# Side-chain replacements in a minibinder against RidA

The starting design is a 91-residue minibinder that lays its first helix against the enamine deaminase RidA from Pseudomonadota. All structures and binding changes described here are computed, not measured in the lab.

Target sequence: MSKIERLRLPEDDATFGSNRIFDLFQYSPAVTANGLVFVAGQIGLRADGSIPEDSKEQIEVAFRRIEAVLQHLDLDFTDVVELVSYHVDIGSQLATFREVKERYIRSDFPAWTILGVASLARPELIVEIKVVAATRK

Starting design: NRREARRRARLSIFLIFLIGYADGALRGMPGESEAARERLRRVIEALEEAFEASQDPGRITVEELARTIRELLERLRAIGIPLDNFRPVDD

Here is the predicted structure of the unmutated complex.
Amino acid sequence: MSKIERLRLPEDDATFGSNRIFDLFQYSPAVTANGLVFVAGQIGLRADGSIPEDSKEQIEVAFRRIEAVLQHLDLDFTDVVELVSYHVDIGSQLATFREVKERYIRSDFPAWTILGVASLARPELIVEIKVVAATRK
Amino acid sequence: NRREARRRARLSIFLIFLIGYADGALRGMPGESEAARERLRRVIEALEEAFEASQDPGRITVEELARTIRELLERLRAIGIPLDNFRPVDD
Repeated sequence: MSKIERLRLPEDDATFGSNRIFDLFQYSPAVTANGLVFVAGQIGLRADGSIPEDSKEQIEVAFRRIEAVLQHLDLDFTDVVELVSYHVDIGSQLATFREVKERYIRSDFPAWTILGVASLARPELIVEIKVVAATRK
Repeated sequence: NRREARRRARLSIFLIFLIGYADGALRGMPGESEAARERLRRVIEALEEAFEASQDPGRITVEELARTIRELLERLRAIGIPLDNFRPVDD
């Protein structure tokens, strides 16, 4: 029976900054079970708590947060098997999102689901990205 | 009503993000006086109490919650915490 491991980030992580949001929303940044890592949806939230107004920068921050989670688990984007992206006003950001995504995922493409949504947790947010990765043997 | 429930949810989420931001600011103050750190810690505690109250509709109205958040933002500003990226959802 596979062990379930829940990632806890350091309180002063360079990418995440404060980890209080995980306690207040009562969730884990990532959960590993049965050889798969489920990374909680990541948003464009800088370590200092700010959310970029520029769409490209906000998307970039979301990807960097996923990268940081994967790195804490000794993984990278080539280990990602599924990516789900949620967009407020998908038509206005799709080209920019694909441009940024191509810089992080250049090969070994995951299954990708892309959705338009009415809103995310804050009105400033335009994107949220969740991934599932496979652990290395 | 549904409008009030949505407004309450937005304010509660705003508080979560603001608490995380303020906590990060507190951790960045190791060189400040204990008095300055204590002022920020007290505001963080008040933010956490407001968040807890926000989860119980019988304890605080949406209007009282909005007013409390504005007062706590002013206290953060008075301590010198930058708030440029924190505008209340219910202006």

Along that helix, binder Ile13, Ile16, Phe17 and Ile19 cover a hydrophobic patch that includes target Ile21, Leu24, Phe25 and Ala121. From the second helix, binder Phe51 meets target Leu24 and binder Glu48 pairs with target Arg20. The binder's C-terminal loop reaches target Ser50 and Pro123. Each variant is compared with the parent sequence, the best design up to that point.

## Ala5 to Arg, Asn85 to Gln

Binder Ala5, in the first helix, has no lasting target contact, while Asn85, in the C-terminal loop, rests on target Ser50. There is reason to expect that these replacements strengthen binding, and the variant becomes the parent sequence.

Arg5 makes no lasting contact either. Gln85 keeps target Ser50, packs on Ile51 and hydrogen-bonds to its backbone. The longer amide's reach may explain the gain, though neither replacement is tested alone.

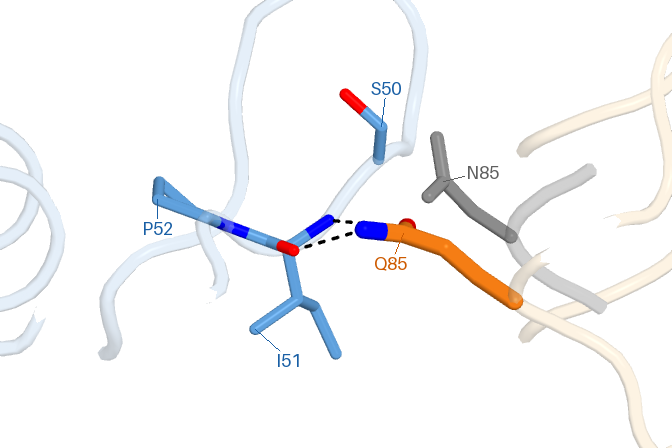
Binder Asn85 to Gln beside target Ser50, Ile51 and Pro52, with the old side chain gray, the new one orange and target residues blue. Throughout, dashed lines are the polar contacts of just the one model drawn; the discussion ignores those that don't recur across predictions.

## Ile13 to Met, Tyr21 to Leu

In the first helix, binder Ile13 touches target Phe25 and Ala121, and binder Tyr21 touches target Gly49. The replacements likely make a far looser binder, and the parent sequence stays.

Both new side chains keep those partners, but the binder shifts: its Phe17 leaves target Phe25 and its Phe51 leaves target Leu24. Changed side-chain shapes may unsettle the surrounding packing, with either replacement responsible.

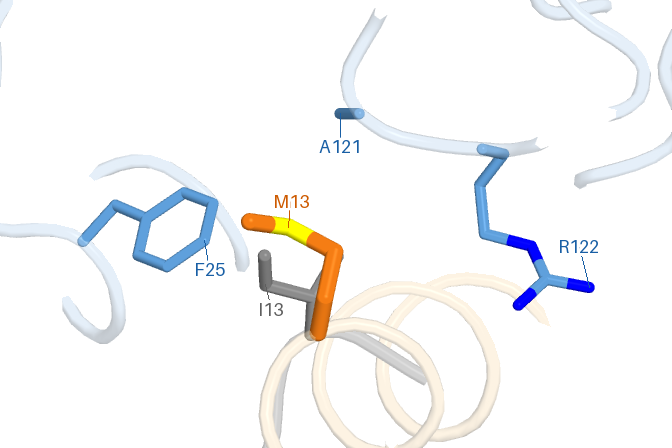
Binder Ile13 to Met near target Phe25, Ala121 and Arg122.

## Phe14 to Trp, Arg27 to Asn

Also in the first helix, binder Phe14 lies on target Arg122, and binder Arg27 forms a salt bridge with target Glu11. In the prediction, this pair falls far short of the parent sequence and is dropped.

Trp14 only grazes target Arg122. Asn27 hydrogen-bonds to the backbone of target Gly17, but a neutral amide cannot preserve the salt bridge. Binder Gln85 also loses its backbone hydrogen bond, so several losses may contribute.

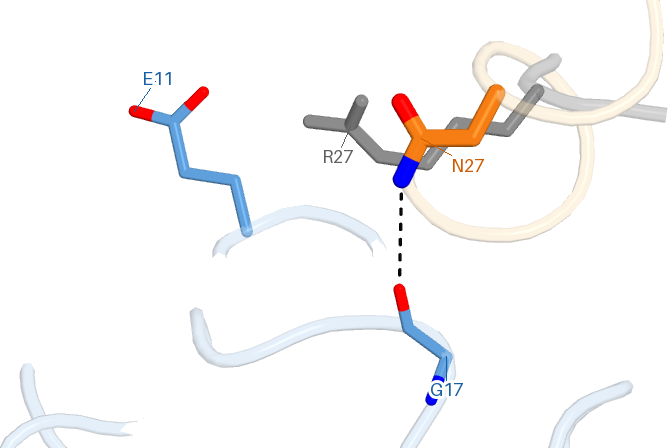
Binder Arg27 to Asn with target Glu11 and Gly17.

## Phe17 to Leu

Binder Phe17 sits centrally, among target Ile21, Phe25, Ile43, Leu45, Ala121 and Arg122. This replacement is expected to weaken binding greatly and is not kept.

The variant cannot be placed on the target with confidence. Leucine is hydrophobic but smaller, which suggests that this pocket needs the ring's size and flat shape.

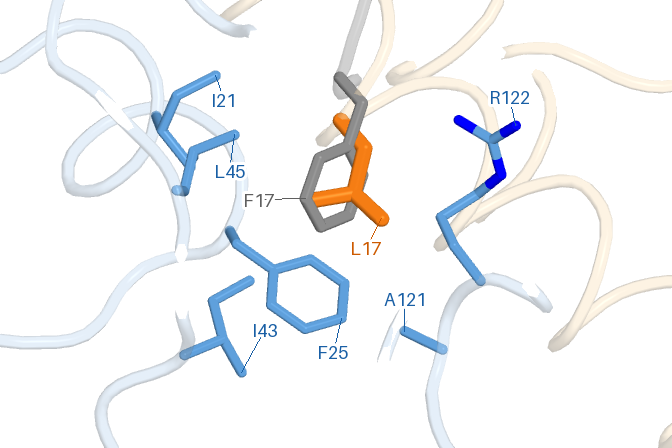
Binder Phe17 to Leu among target Ile21, Phe25, Ile43, Leu45, Ala121 and Arg122.

## Arg27 to Phe

Binder Arg27 packs against target Glu11 and pairs with its charge. Phenylalanine here likely gives a looser binder than the parent sequence, which is retained.

Phe27 finds no stable partner, and binder Gln85 again loses its hydrogen bond to target Ile51. This polar edge of the site seems to suit a long, positive side chain better than a ring.

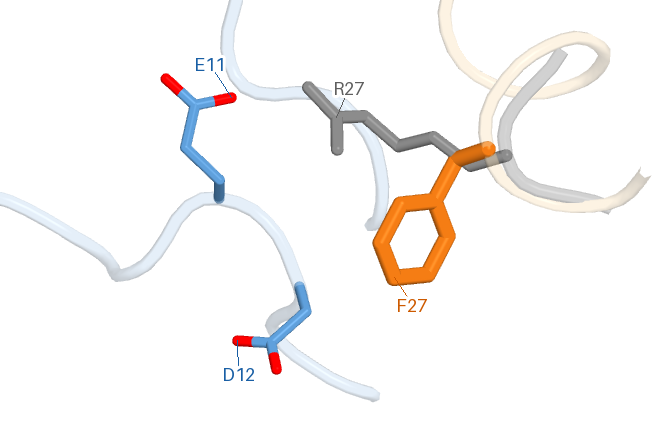
Binder Arg27 to Phe near target Glu11 and Asp12.

## Ile16 to Ala, Phe17 to Met

Binder Ile16 covers target Ile21, Leu24 and Phe25, beside the pocket filled by binder Phe17. The modelled variant trails the parent sequence by a wide margin and is set aside.

Ala16 no longer reaches target Ile21. Met17 touches target Leu45, Ile51 and Arg122 but gives up Ile21, Phe25, Ile43 and Ala121. An underfilled pocket would fit the leucine result, although the smaller Ala16 may share the blame.

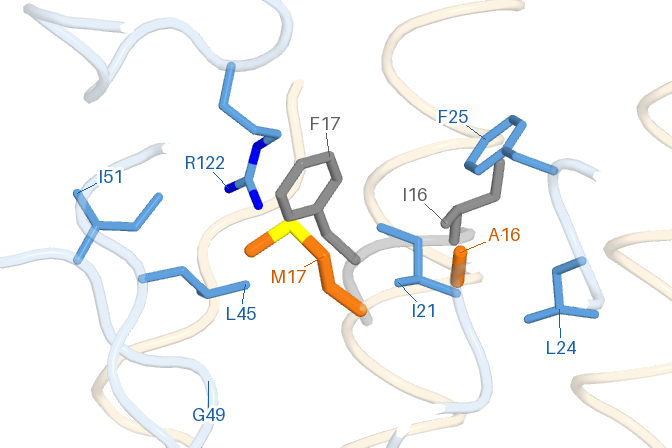
Binder Ile16 to Ala and Phe17 to Met with target Ile21, Leu24, Phe25, Leu45, Gly49, Ile51 and Arg122.

## Gly20 to Val

Binder Gly20, about a helical turn beyond Phe17, only brushes target Ser18. There is reason to expect much stronger binding from this replacement, and it enters the parent sequence.

Val20 packs against target Arg20 and Ile21, probably filling space that glycine leaves empty. Binder Phe17 trades target Leu45 for Ile51. The gain comes even though binder Ile16 loses target Ile21 and binder Asp23 loses a hydrogen bond to target Ser18.

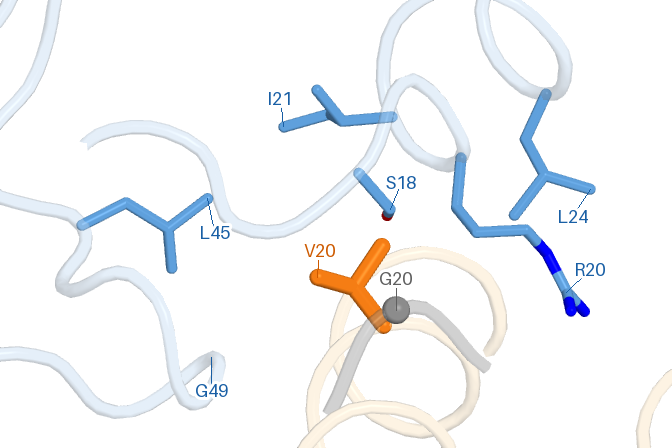
Binder Gly20 to Val among target Ser18, Arg20, Ile21, Leu24, Leu45 and Gly49.

## Phe14 to Ile, Ala25 to Tyr, Arg27 to Glu

Binder Phe14 rests on target Arg122. Farther along the helix, Ala25 grazes target Asp48, and Arg27 now only skims target Gly17 and Ser18. Together the replacements likely loosen binding, and none is kept.

Ile14 makes scant contact with target Arg122, Tyr25 still only grazes Asp48, and Glu27 has no lasting partner. Poorer packing at position 14 or the reversed charge at position 27 could be responsible.

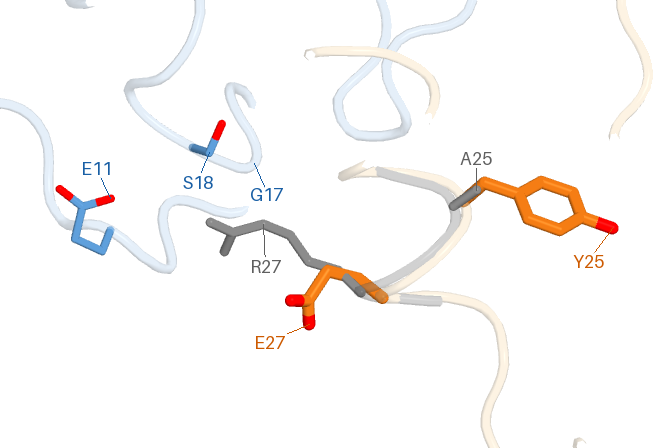
Binder Ala25 to Tyr and Arg27 to Glu, shown with target Glu11, Gly17 and Ser18.

## Val20 to Ala, Arg27 to Tyr, Glu48 to Asp

Binder Val20 packs on target Arg20 and Ile21, Arg27 skims target Gly17 and Ser18, and Glu48 pairs with target Arg20. This set is predicted to underperform the parent sequence and is dropped.

Asp48 preserves the salt bridge, but neither Ala20 nor Tyr27 holds a target contact. Alanine plausibly reopens the space that valine fills, though its effect is not isolated.

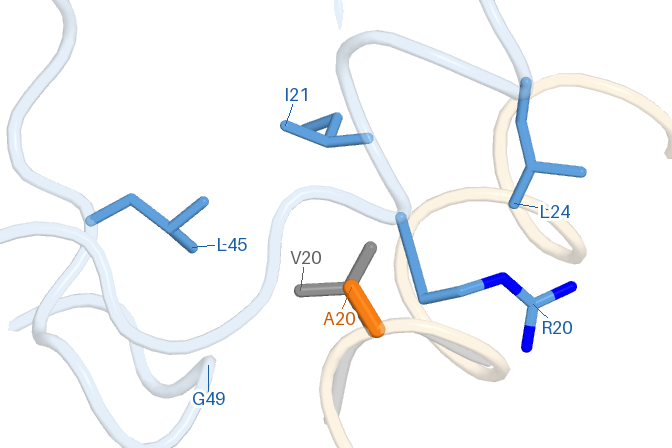
Binder Val20 to Ala near target Arg20, Ile21, Leu24, Leu45 and Gly49.

## Phe14 to Leu, Asp23 to Glu, Pro88 to Gly

Binder Phe14 lies on target Arg122, Asp23 in the same helix forms a salt bridge with target Arg20, and Pro88 in the C-terminal loop has no lasting contact. Stronger binding is expected, and all three replacements join the parent sequence.

Leu14 and Glu23 keep their predecessors' contacts, and Gly88 adds none. However, binder Ile13 now reaches target Arg122, and the backbone of binder Arg87 hydrogen-bonds to target Arg122 and Glu124. Glycine's flexibility may let the loop settle there, but credit cannot be assigned to one replacement.

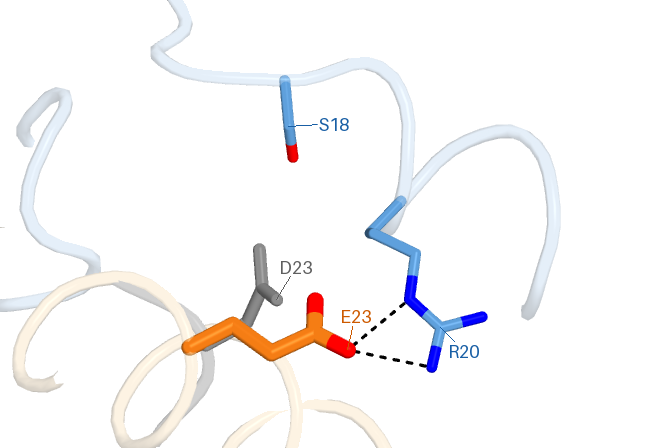
Binder Asp23 to Glu beside target Ser18 and Arg20.

## Ile13 to Thr, Ser33 to Pro, Ala36 to Lys

Binder Ile13 touches target Phe25, Ala121 and Arg122, while Ser33 in a loop and Ala36 in the second helix have no stable contacts. The variant likely binds neither more tightly nor more loosely, so the parent sequence stands.

Thr13 keeps target Ala121 and Arg122 but loses Phe25, and binder Phe17 picks up target Leu125. Pro33 and Lys36 remain uninvolved. Position 13 apparently tolerates a smaller, partly polar side chain.

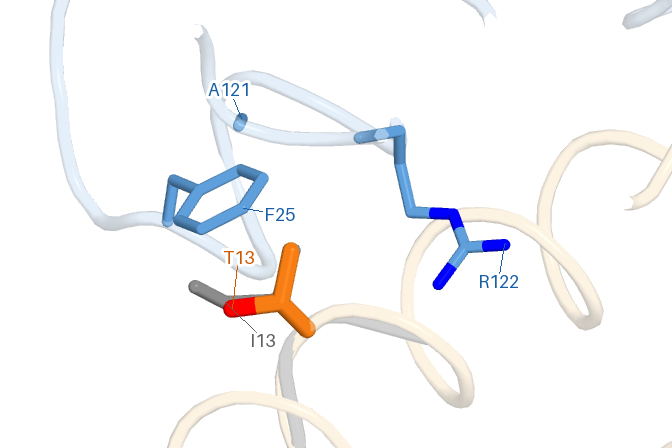
Binder Ile13 to Thr with target Phe25, Ala121 and Arg122.

## Ile13 to Thr, Gly31 to Asp, Arg42 to Gln

Binder Ile13 has the same partners as before, and neither Gly31 in a loop nor Arg42 in the second helix engages the target. Computationally, this set roughly matches the parent sequence and is not adopted.

Here Thr13 retains target Phe25 as well as Ala121 and Arg122, while Asp31 and Gln42 gain no partners. Threonine, branched like isoleucine, again seems an adequate substitute.

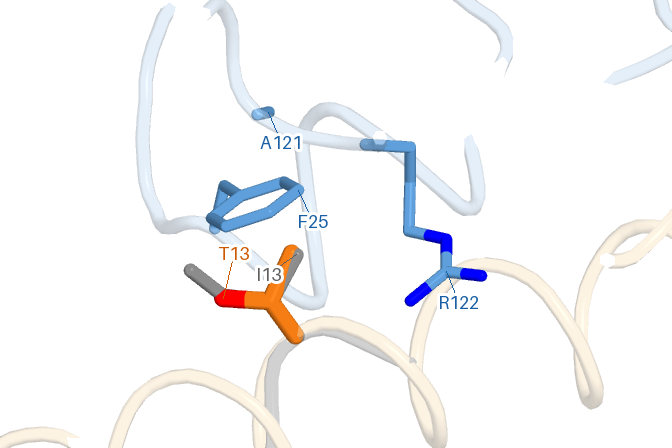
Binder Ile13 to Thr near target Phe25, Ala121 and Arg122.

## Glu23 to Asp, Glu32 to Ser, Ile69 to Val

Binder Glu23 packs on target Arg20 and pairs with its charge. Glu32 in a loop and Ile69 in the third helix make no lasting contact. There is reason to expect little change in binding, and the parent sequence remains.

Asp23 loses the packing but keeps the salt bridge, and Ser32 and Val69 add no contacts. Charge seems to matter more than length at position 23.

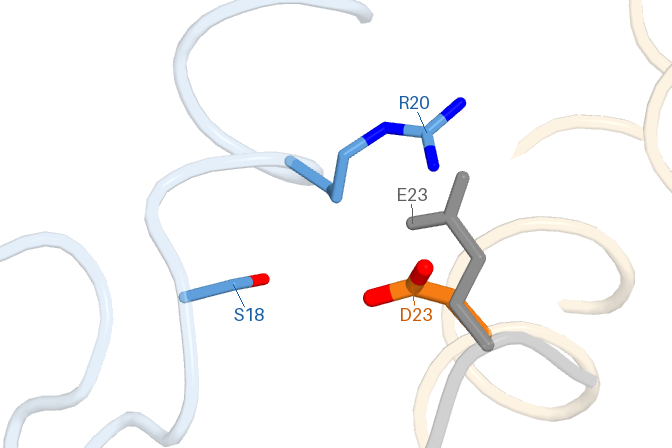
Binder Glu23 to Asp with target Ser18 and Arg20.

## Ile13 to Val, Ile16 to Leu, Val20 to Ser

These binder residues line the central helix face: Ile13 on target Phe25, Ala121 and Arg122, Ile16 on Leu24 and Phe25, and Val20 on Arg20 and Ile21. The replacements likely give a much looser binder and are discarded.

Leu16 keeps its partners, Val13 loses target Phe25, and Ser20 only brushes target Asp48 and Gly49. Binder Phe17 also slips off target Ile21 and Phe25. Since similarly sized threonine is tolerated at position 13, small, polar Ser20 is a stronger suspect, though Leu16 cannot be excluded.

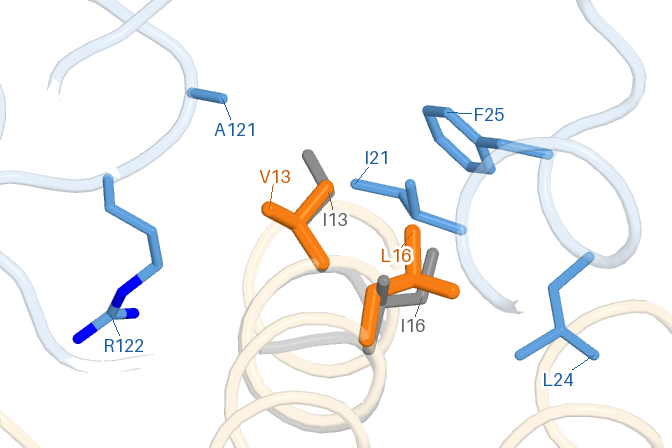
Binder Ile13 to Val and Ile16 to Leu with target Ile21, Leu24, Phe25, Ala121 and Arg122.

## Ile79 to Leu

Binder Ile79, in the third helix, has no lasting contact with the target. The variant is predicted to be about level with the parent sequence and is not kept.

Leu79 likewise stays clear of the target, as suits a conservative replacement outside the interface.

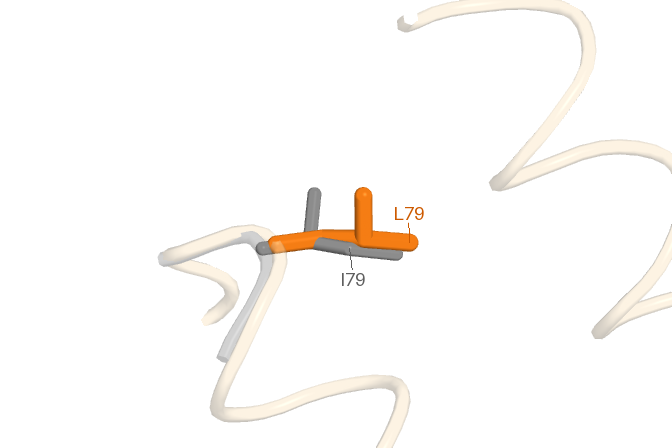
Binder Ile79 to Leu, with no target residue near enough to draw.

## Ala25 to Asn, Val89 to Asp

Binder Ala25 grazes target Asp48, and Val89 in the C-terminal loop grazes target Arg122. Binding is expected to be neither stronger nor weaker, leaving the parent sequence in place.

Asn25 remains marginal. Asp89 forms a salt bridge with target Arg122 but lies near the like charge of target Glu124. Binder Gln85 gains packing, whereas Leu14 leaves target Arg122 and binder Arg87 loses its backbone hydrogen bonds to target Arg122 and Glu124. These gains and losses may cancel.

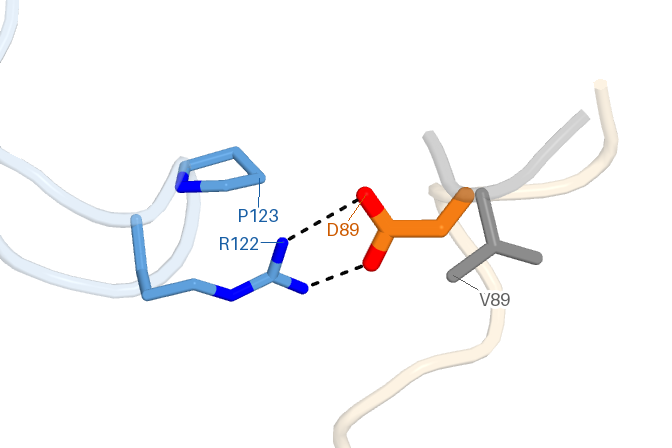
Binder Val89 to Asp beside target Arg122 and Pro123.

## The resulting design

The best design overall carries Ala5 to Arg, Phe14 to Leu, Gly20 to Val, Asp23 to Glu, Asn85 to Gln and Pro88 to Gly. Its interface is modelled with confidence, and it is predicted to bind far more strongly than the starting design.

Final design: NRRERRRRARLSILLIFLIVYAEGALRGMPGESEAARERLRRVIEALEEAFEASQDPGRITVEELARTIRELLERLRAIGIPLDQFRGVDD

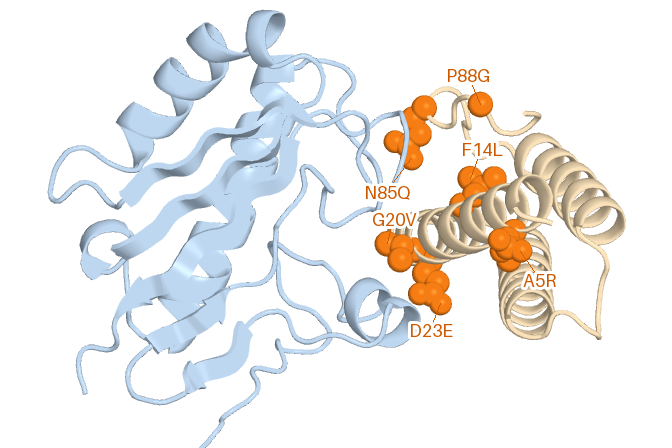
The final complex, with the target pale blue, the binder pale orange and side chains that differ from the start as orange spheres.

## What the predictions favor against RidA

The predictions favor a hydrophobic helix face centered on binder Phe17, whose ring sits among target Ile21, Phe25, Ile43, Ile51, Ala121 and Arg122. Valine at binder position 20, against target Arg20 and Ile21, gives the clearest single gain. Binder Ile16, Ile19 and Phe51 cover target Leu24, and binder Tyr21 rests on target Gly49 and Ser50. Binder position 13 accepts isoleucine or threonine, and position 14 phenylalanine or leucine.

Around this core, the favored design places acidic side chains at binder positions 23 and 48 against target Arg20 and keeps binder Arg27, which finally contacts target Gly17 and the backbone of Ala47. Its C-terminal loop hydrogen-bonds through Gln85 to target Ile51 and through the Arg87 backbone to target Arg122 and Glu124.

The predictions argue against losing the ring at binder position 17, shrinking position 20 or replacing Arg27, and they offer little reward for changes made only outside the interface.